# Nanobody edits against Mini-ribonuclease 3

Target, Mini-ribonuclease 3 from unclassified Lachnospiraceae: MEESRLRTYSPQTLAFLGDAVYSMHIRDYVVRTANCAAHKLHSKTIRYVSAKAQAQAIDAMREQLTEEEEDIFRRGMNTKTANSAKNASLEDYHKATGFEALVGWLHLKGEDERIVELVEKAIEINGKI

Starting nanobody, numbered sequentially: QVQLQESGGGLVQAGGSLRLSCAASGSISSIKLMGWYRQAPGKEREFVAGISSGGMTFYADSVKGRFTISRDNDTVYLQMNSLKPEDTAVYYCAAGEGLYWNAAEKYGYWGQGTQVTVSS

Computed backbone of the complex, before any changes:
Amino acid sequence: MEESRLRTYSPQTLAFLGDAVYSMHIRDYVVRTANCAAHKLHSKTIRYVSAKAQAQAIDAMREQLTEEEEDIFRRGMNTKTANSAKNASLEDYHKATGFEALVGWLHLKGEDERIVELVEKAIEINGKI
Amino acid sequence: QVQLQESGGGLVQAGGSLRLSCAASGSISSIKLMGWYRQAPGKEREFVAGISSGGMTFYADSVKGRFTISRDNDTVYLQMNSLKPEDTAVYYCAAGEGLYWNAAEKYGYWGQGTQVTVSS
Repeated sequence: MEESRLRTYSPQTLAFLGDAVYSMHIRDYVVRTANCAAHKLHSKTIRYVSAKAQAQAIDAMREQLTEEEEDIFRRGMNTKTANSAKNASLEDYHKATGFEALVGWLHLKGEDERIVELVEKAIEINGKI
Repeated sequence: QVQLQESGGGLVQAGGSLRLSCAASGSISSIKLMGWYRQAPGKEREFVAGISSGGMTFYADSVKGRFTISRDNDTVYLQMNSLKPEDTAVYYCAAGEGLYWNAAEKYGYWGQGTQVTVSS
């Protein structure tokens, strides 16, 4: 996607996309690692995709983001929204939104290898299955 | 073909520090991950630390807070602080074309290893 068009997306739109992109990578990891019953796959996936899990992941990798990536994360974290993840603190929700906005941004840029780097770090932080 | 050369191993007292280096040469443009594994006698080779081409770092739980991996161009360093007798092993530099940091079978290239011995 060309950069001028990419700049037109709100952080909320980027996080909407990034939620799906991140979930797909996590589900790919879970399936490849633990071929088991579907309800067990769901519970294993939640370990990584919850707002708390995403907040812990981004906290651990934040100093390794580029300046541009940090800017996108901050814009997503500062998004004003009434929606929050069930049983999540407001701080965790804002961090998770920023992380998802970053993932959505990278996806629209075609930075697939960088997304895999972030996903692999998140798996390290939240714990391998 | 990629060639990896380790250096910096040796004998050190418990609580001490060592710095390992790994210089990569050859057809390195496809390398996505470089890192360190270790193998103690009678044990399986285990992941220690890795660094991606994009600068993301990875650590085994047993070394977090004590070991730091870093990269300068084609050379990867492992700073090992607060060494314990349990850290005694042959340390291998490894490089891979994938980003699966803790799967030894995903590393296509290996160095010859350098001995680290931590005395009590």

All structures and outcomes here are computed predictions, not laboratory measurements.

## Trial 1: M56R and L99P

Should M56R with L99P go into affinity maturation?

Prediction: No; the pair seems to undermine binding severely.

In the parent (the best design so far, here the starting nanobody), CDR2 residue M56 packs against target M61, Q64 and K121, and CDR3 residue L99 against target V116 and E117. The variant has no reliable pose. Arginine adds charge and proline constrains the backbone, so either could be responsible.

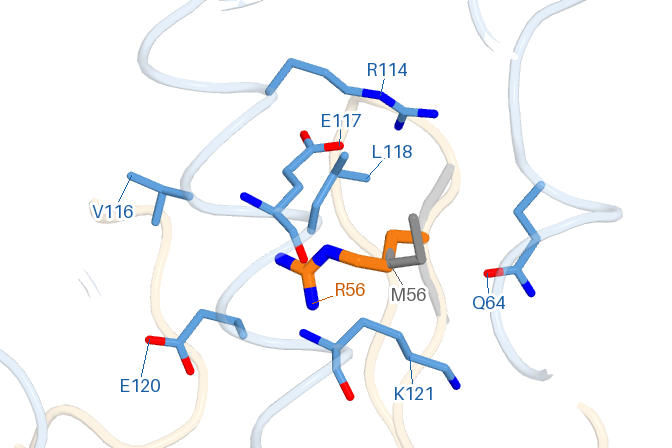
M56R, overlaid on the parent's pose near target Q64, E117 and K121, with the old side chain gray, the new one orange and target residues blue. Dashes in these pictures mark polar contacts in a single prediction; the discussion ignores those that don't recur across predictions.

## Trial 2: N102G

Claim: N102G makes a better binder than the parent. Agree or disagree?

Prediction: Agree; it is expected to bind better.

In CDR3, N102 hydrogen-bonds to target K128, which glycine only grazes. Neighbouring W101 loses its hydrogen bond to target E120 and its packing on E124 and K128. These losses do not explain the gain, though glycine's flexibility may let the loop settle differently. N102G is kept.

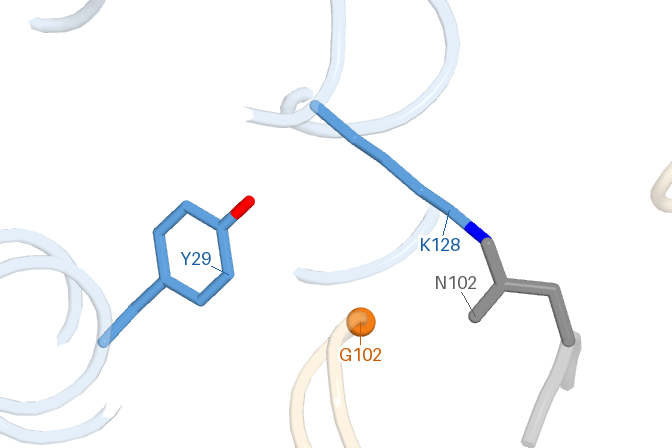
N102G near target Y29 and K128, with the old binder overlaid on the new pose.

## Trial 3: W101H

Does W101H leave predicted binding unchanged?

Prediction: No, it goes up.

In the current parent, W101 of CDR3 lies against target H25, Y29, V116, V119 and E120. Histidine retains the packing on Y29 and E120 and adds side-chain and backbone hydrogen bonds to E120. A compact polar ring probably suits this acidic neighbour better. W101H is carried forward.

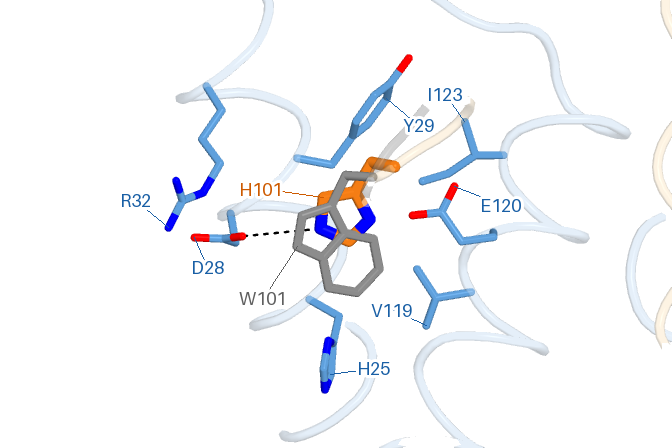
W101H with target H25, Y29, V119 and E120.

## Trial 4: G54L

Assume G54L is introduced. Is binding predicted to drop?

Prediction: Yes, steeply.

The backbone of G54 in CDR2 hydrogen-bonds to target R114 and E117. With leucine, the model cannot place the nanobody confidently. This close approach may leave no room for a side chain, or require a backbone shape that favors glycine.

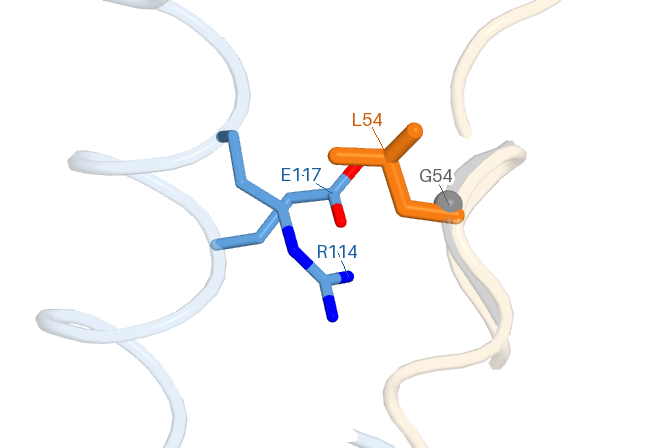
G54L overlaid on the parent's pose, beside target R114 and E117.

## Trial 5: K32Q and S53F

Do K32Q and S53F bring about stronger binding than the parent's?

Prediction: No, modelled binding weakens greatly.

K32 in CDR1 forms a salt bridge with target E113, while S53 in CDR2 just brushes target E117. No dependable complex emerges for the variant. Glutamine removes the positive charge and phenylalanine may crowd the loop, but their effects cannot be separated.

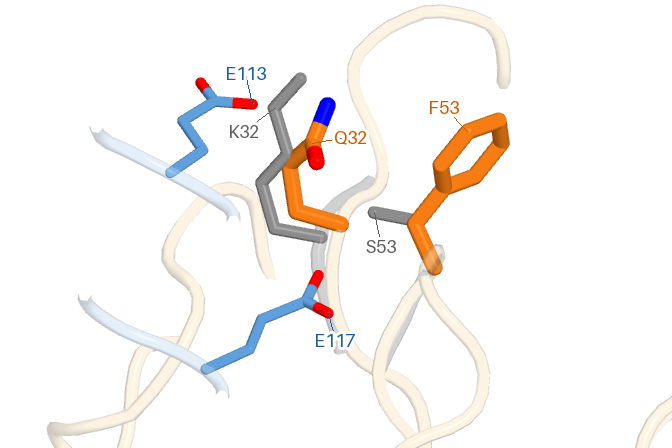
K32Q and S53F overlaid on the parent's pose, near target E113 and E117.

## Trial 6: F58D

Could you check whether F58D gives the target a stronger partner than the parent?

Prediction: No, a far weaker one is expected.

F58 in CDR2 rests on target E120, K121 and E124, whose side chains offer nonpolar stems beneath their charged tips. Aspartate removes the ring and would put negative charge near the glutamates, plausibly explaining why the pose becomes uncertain.

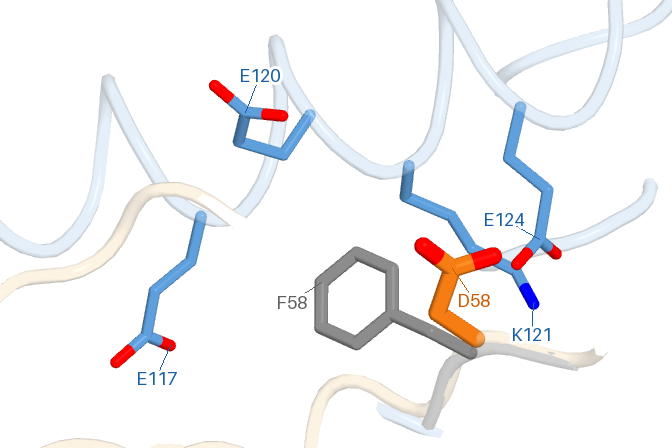
F58D overlaid on the parent's pose, with target E120, K121 and E124.

## Trial 7: F58Y

Should F58Y go into affinity maturation?

Prediction: No; it seems to damage binding badly.

Tyrosine keeps the ring that packs on target E120, K121 and E124, yet yields no trustworthy pose. An aromatic ring alone is apparently insufficient; the added hydroxyl may not fit.

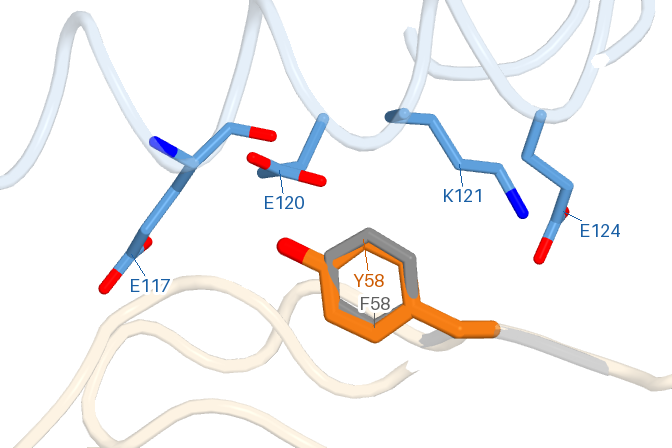
F58Y overlaid on the parent's pose, with target E120, K121 and E124.

## Trial 8: M56R

Claim: M56R alone makes a better binder than the parent. Agree or disagree?

Prediction: Disagree; it is expected to bind much worse.

Methionine's flexible, nonpolar chain nestles against target M61, Q64 and K121. Arginine would bring a bulky positive group near that lysine, and the modelled placement becomes unreliable. This edit could by itself account for Trial 1, though the parent has since changed.

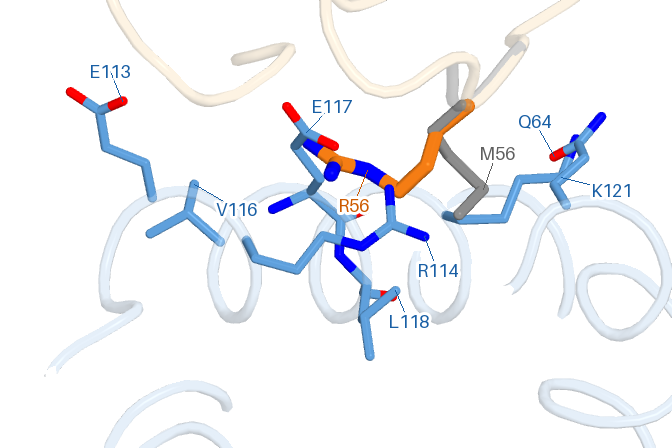
M56R overlaid on the parent's pose, near target Q64, L118 and K121.

## Trial 9: L99A

Does L99A leave predicted binding unchanged?

Prediction: No, it goes down.

Leucine packs on target V116 and E117, whereas alanine makes no lasting contact. The binder's Y100 picks up packing on target V116 and E120, apparently too little to compensate. Position 99 seems to need more reach than a methyl group offers.

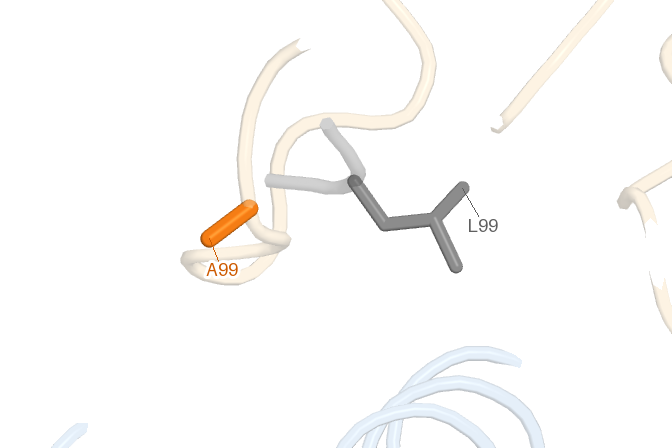
L99A, with the old binder overlaid on the new pose and no target residue close enough to draw.

## Trial 10: F58V

Assume F58V is introduced. Is binding predicted to drop?

Prediction: Yes, by a wide margin.

Valine is nonpolar but probably too short to cover target E120, K121 and E124 as phenylalanine does, and no convincing pose results. Alongside aspartate and tyrosine, this suggests that precise shape matters here.

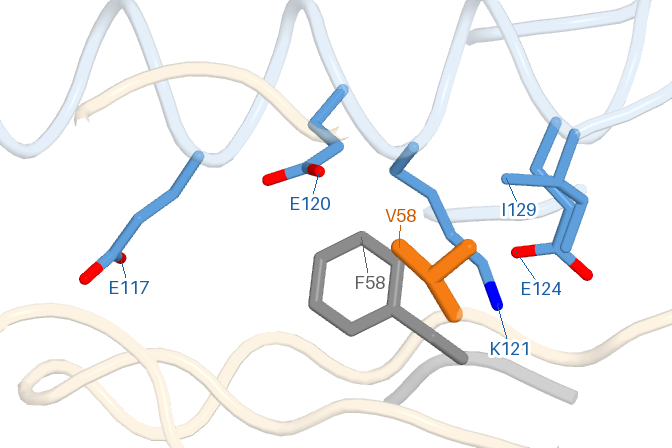
F58V with target E120, K121 and E124.

## Trial 11: Y100H

Does Y100H bring about stronger binding than the parent's?

Prediction: No; computed binding roughly matches it.

Y100 in CDR3 only skims target E120, and histidine similarly skims V116 and E120. Neither ring engages much, which likely explains the tolerance. The parent keeps Y100.

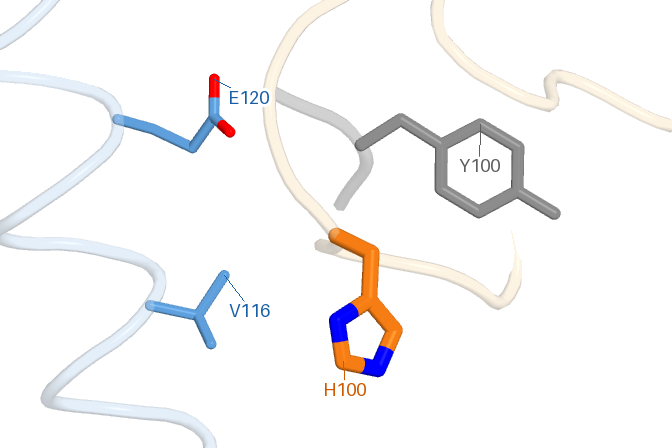
Y100H near target V116 and E120.

## Trial 12: M56Y

Could you check whether M56Y gives the target a stronger partner than the parent?

Prediction: No, the model expects a much weaker one.

A rigid ring replaces the pliable chain lying against target M61, Q64 and K121, and the pose is left in doubt. Tyrosine, like arginine, is larger and more polar than methionine; the site may accept neither change.

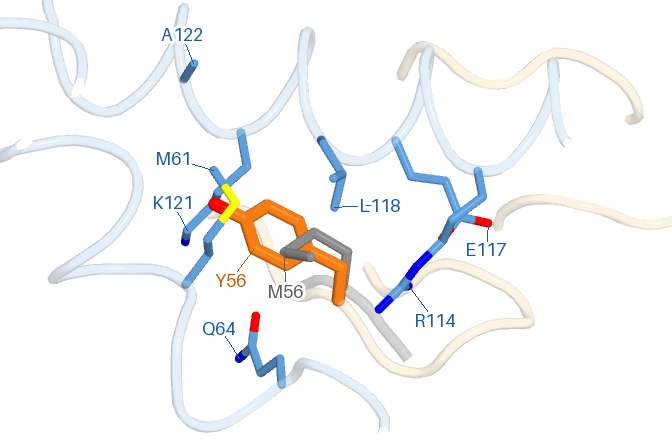
M56Y overlaid on the parent's pose, among target M61, Q64 and K121.

## Trial 13: T57L and L99I

Should T57L with L99I go into affinity maturation?

Prediction: Yes; together they seem to boost binding.

In CDR2, L57 trades threonine's hydrogen bond to target Q64 for packing on that residue, retaining the backbone hydrogen bond to target K121. In CDR3, I99 keeps leucine's contacts with target V116 and E117 and also reaches E120. Broader nonpolar contact may explain the gain, but neither edit can take the credit alone. Both are kept.

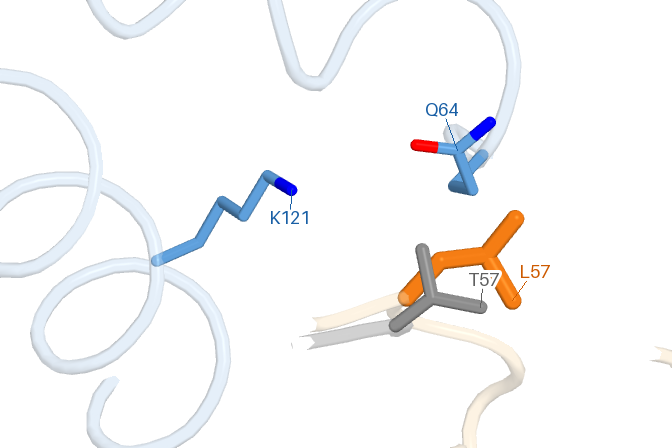
T57L beside target Q64 and K121.

## Trial 14: Y59V

Claim: Y59V makes a better binder than the parent. Agree or disagree?

Prediction: Disagree; its modelled binding is far worse.

Y59 in CDR2 hydrogen-bonds to target E124 through its backbone. Valine could in principle do the same, so this contact does not explain why the variant lacks a credible pose. The ring may support the nanobody's own structure.

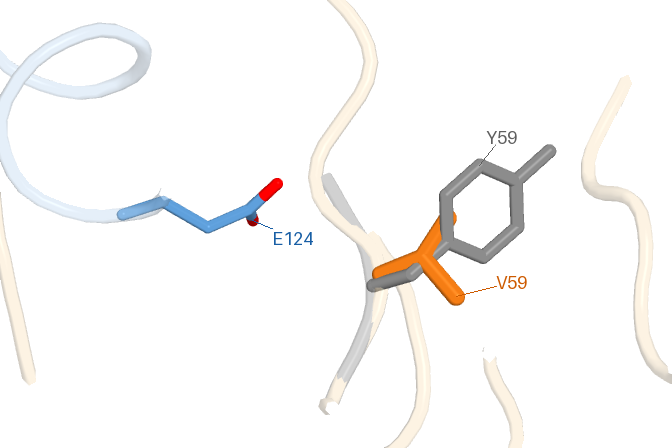
Y59V overlaid on the parent's pose, near target E124.

## Trial 15: F58R and I99L

Do F58R and I99L leave predicted binding unchanged?

Prediction: No, it falls sharply.

F58 packs on target E120, K121 and E124, and I99 on target V116, E117 and E120. The variant cannot be placed reliably, although arginine might seem suited to the glutamates. Earlier parents accommodate L99, making F58R the likelier cause, though it is not tested alone.

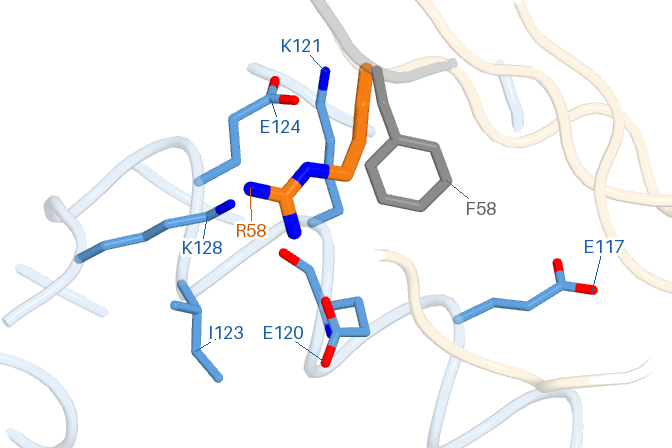
F58R overlaid on the parent's pose, with target E120, K121 and E124.

## Trial 16: G54S and L57P

Assume G54S and L57P are introduced. Is binding predicted to drop?

Prediction: Yes, heavily.

Both positions make backbone hydrogen bonds, G54 to target R114 and E117, and L57 to target K121; L57 also packs on target Q64. Serine may crowd the loop, while proline restricts the backbone and lacks an amide hydrogen. Either could explain the absence of a well-defined pose.

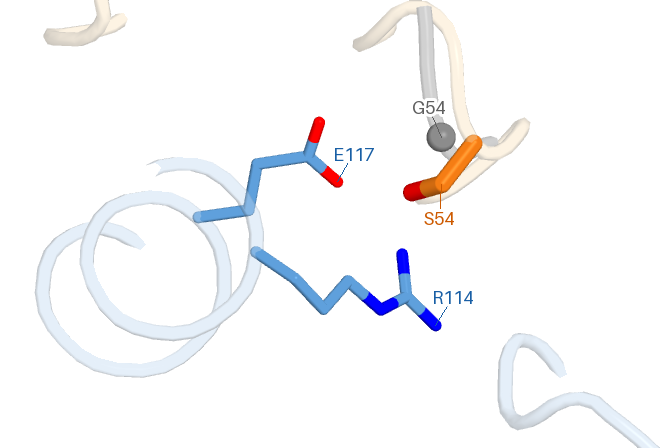
G54S overlaid on the parent's pose, beside target R114 and E117.

## Trial 17: M56I and F58Q

Do M56I and F58Q bring about stronger binding than the parent's?

Prediction: No, computed binding is far weaker.

M56 and F58 both pack on target K121, with M56 also meeting target M61 and Q64, and F58 target E120 and E124. Branched isoleucine and polar glutamine would reshape this surface, and no secure pose is found. Their separate effects are unknown.

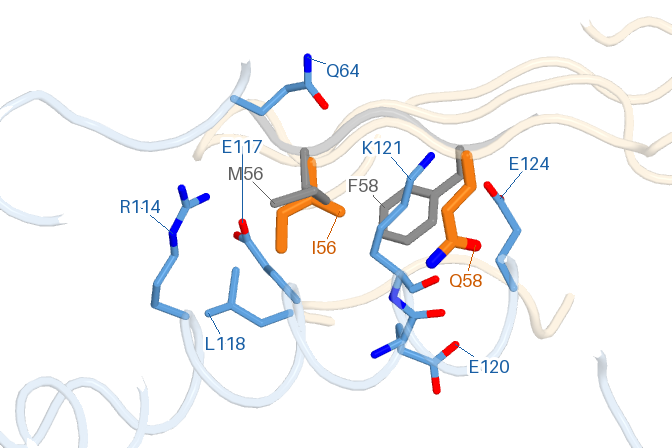
M56I and F58Q overlaid on the parent's pose, near target Q64, E120, K121 and E124.

## What this target wants

The best design, from Trial 13, carries T57L, L99I, W101H and N102G. It has a confidently modelled interface and is predicted to bind far better than the starting nanobody.

Final sequence: QVQLQESGGGLVQAGGSLRLSCAASGSISSIKLMGWYRQAPGKEREFVAGISSGGMLFYADSVKGRFTISRDNDTVYLQMNSLKPEDTAVYYCAAGEGIYHGAAEKYGYWGQGTQVTVSS

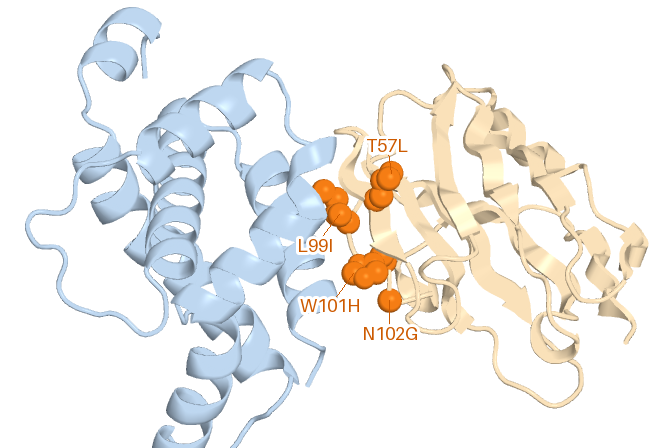
The whole final complex, target pale blue and binder pale orange, with side chains that differ from the start as orange spheres.

The site centres on the target's largely charged helical stretch from E113 to E124, along with M61, Q64 and K128.

In CDR2, the predictions favor glycine at 54, flexible methionine at 56, phenylalanine at 58 and tyrosine at 59. The binder's K32 pairs with target E113, and its S52 hydrogen-bonds to target E117, though neither is tested alone.

They also favor nonpolar L57 and I99 as a pair, and glycine at 102. Position 101 suits histidine, which in the final model hydrogen-bonds to target E120 and E124 and packs on E120 and K128. Position 100 accepts tyrosine or histidine.

The predictions argue against bulk at 54, large polar replacements at 56, any tested substitute at 58, valine at 59 and alanine at 99. Despite the target's many charges, they favor close-fitting shapes and preserved backbone hydrogen bonds over the added charges tried here.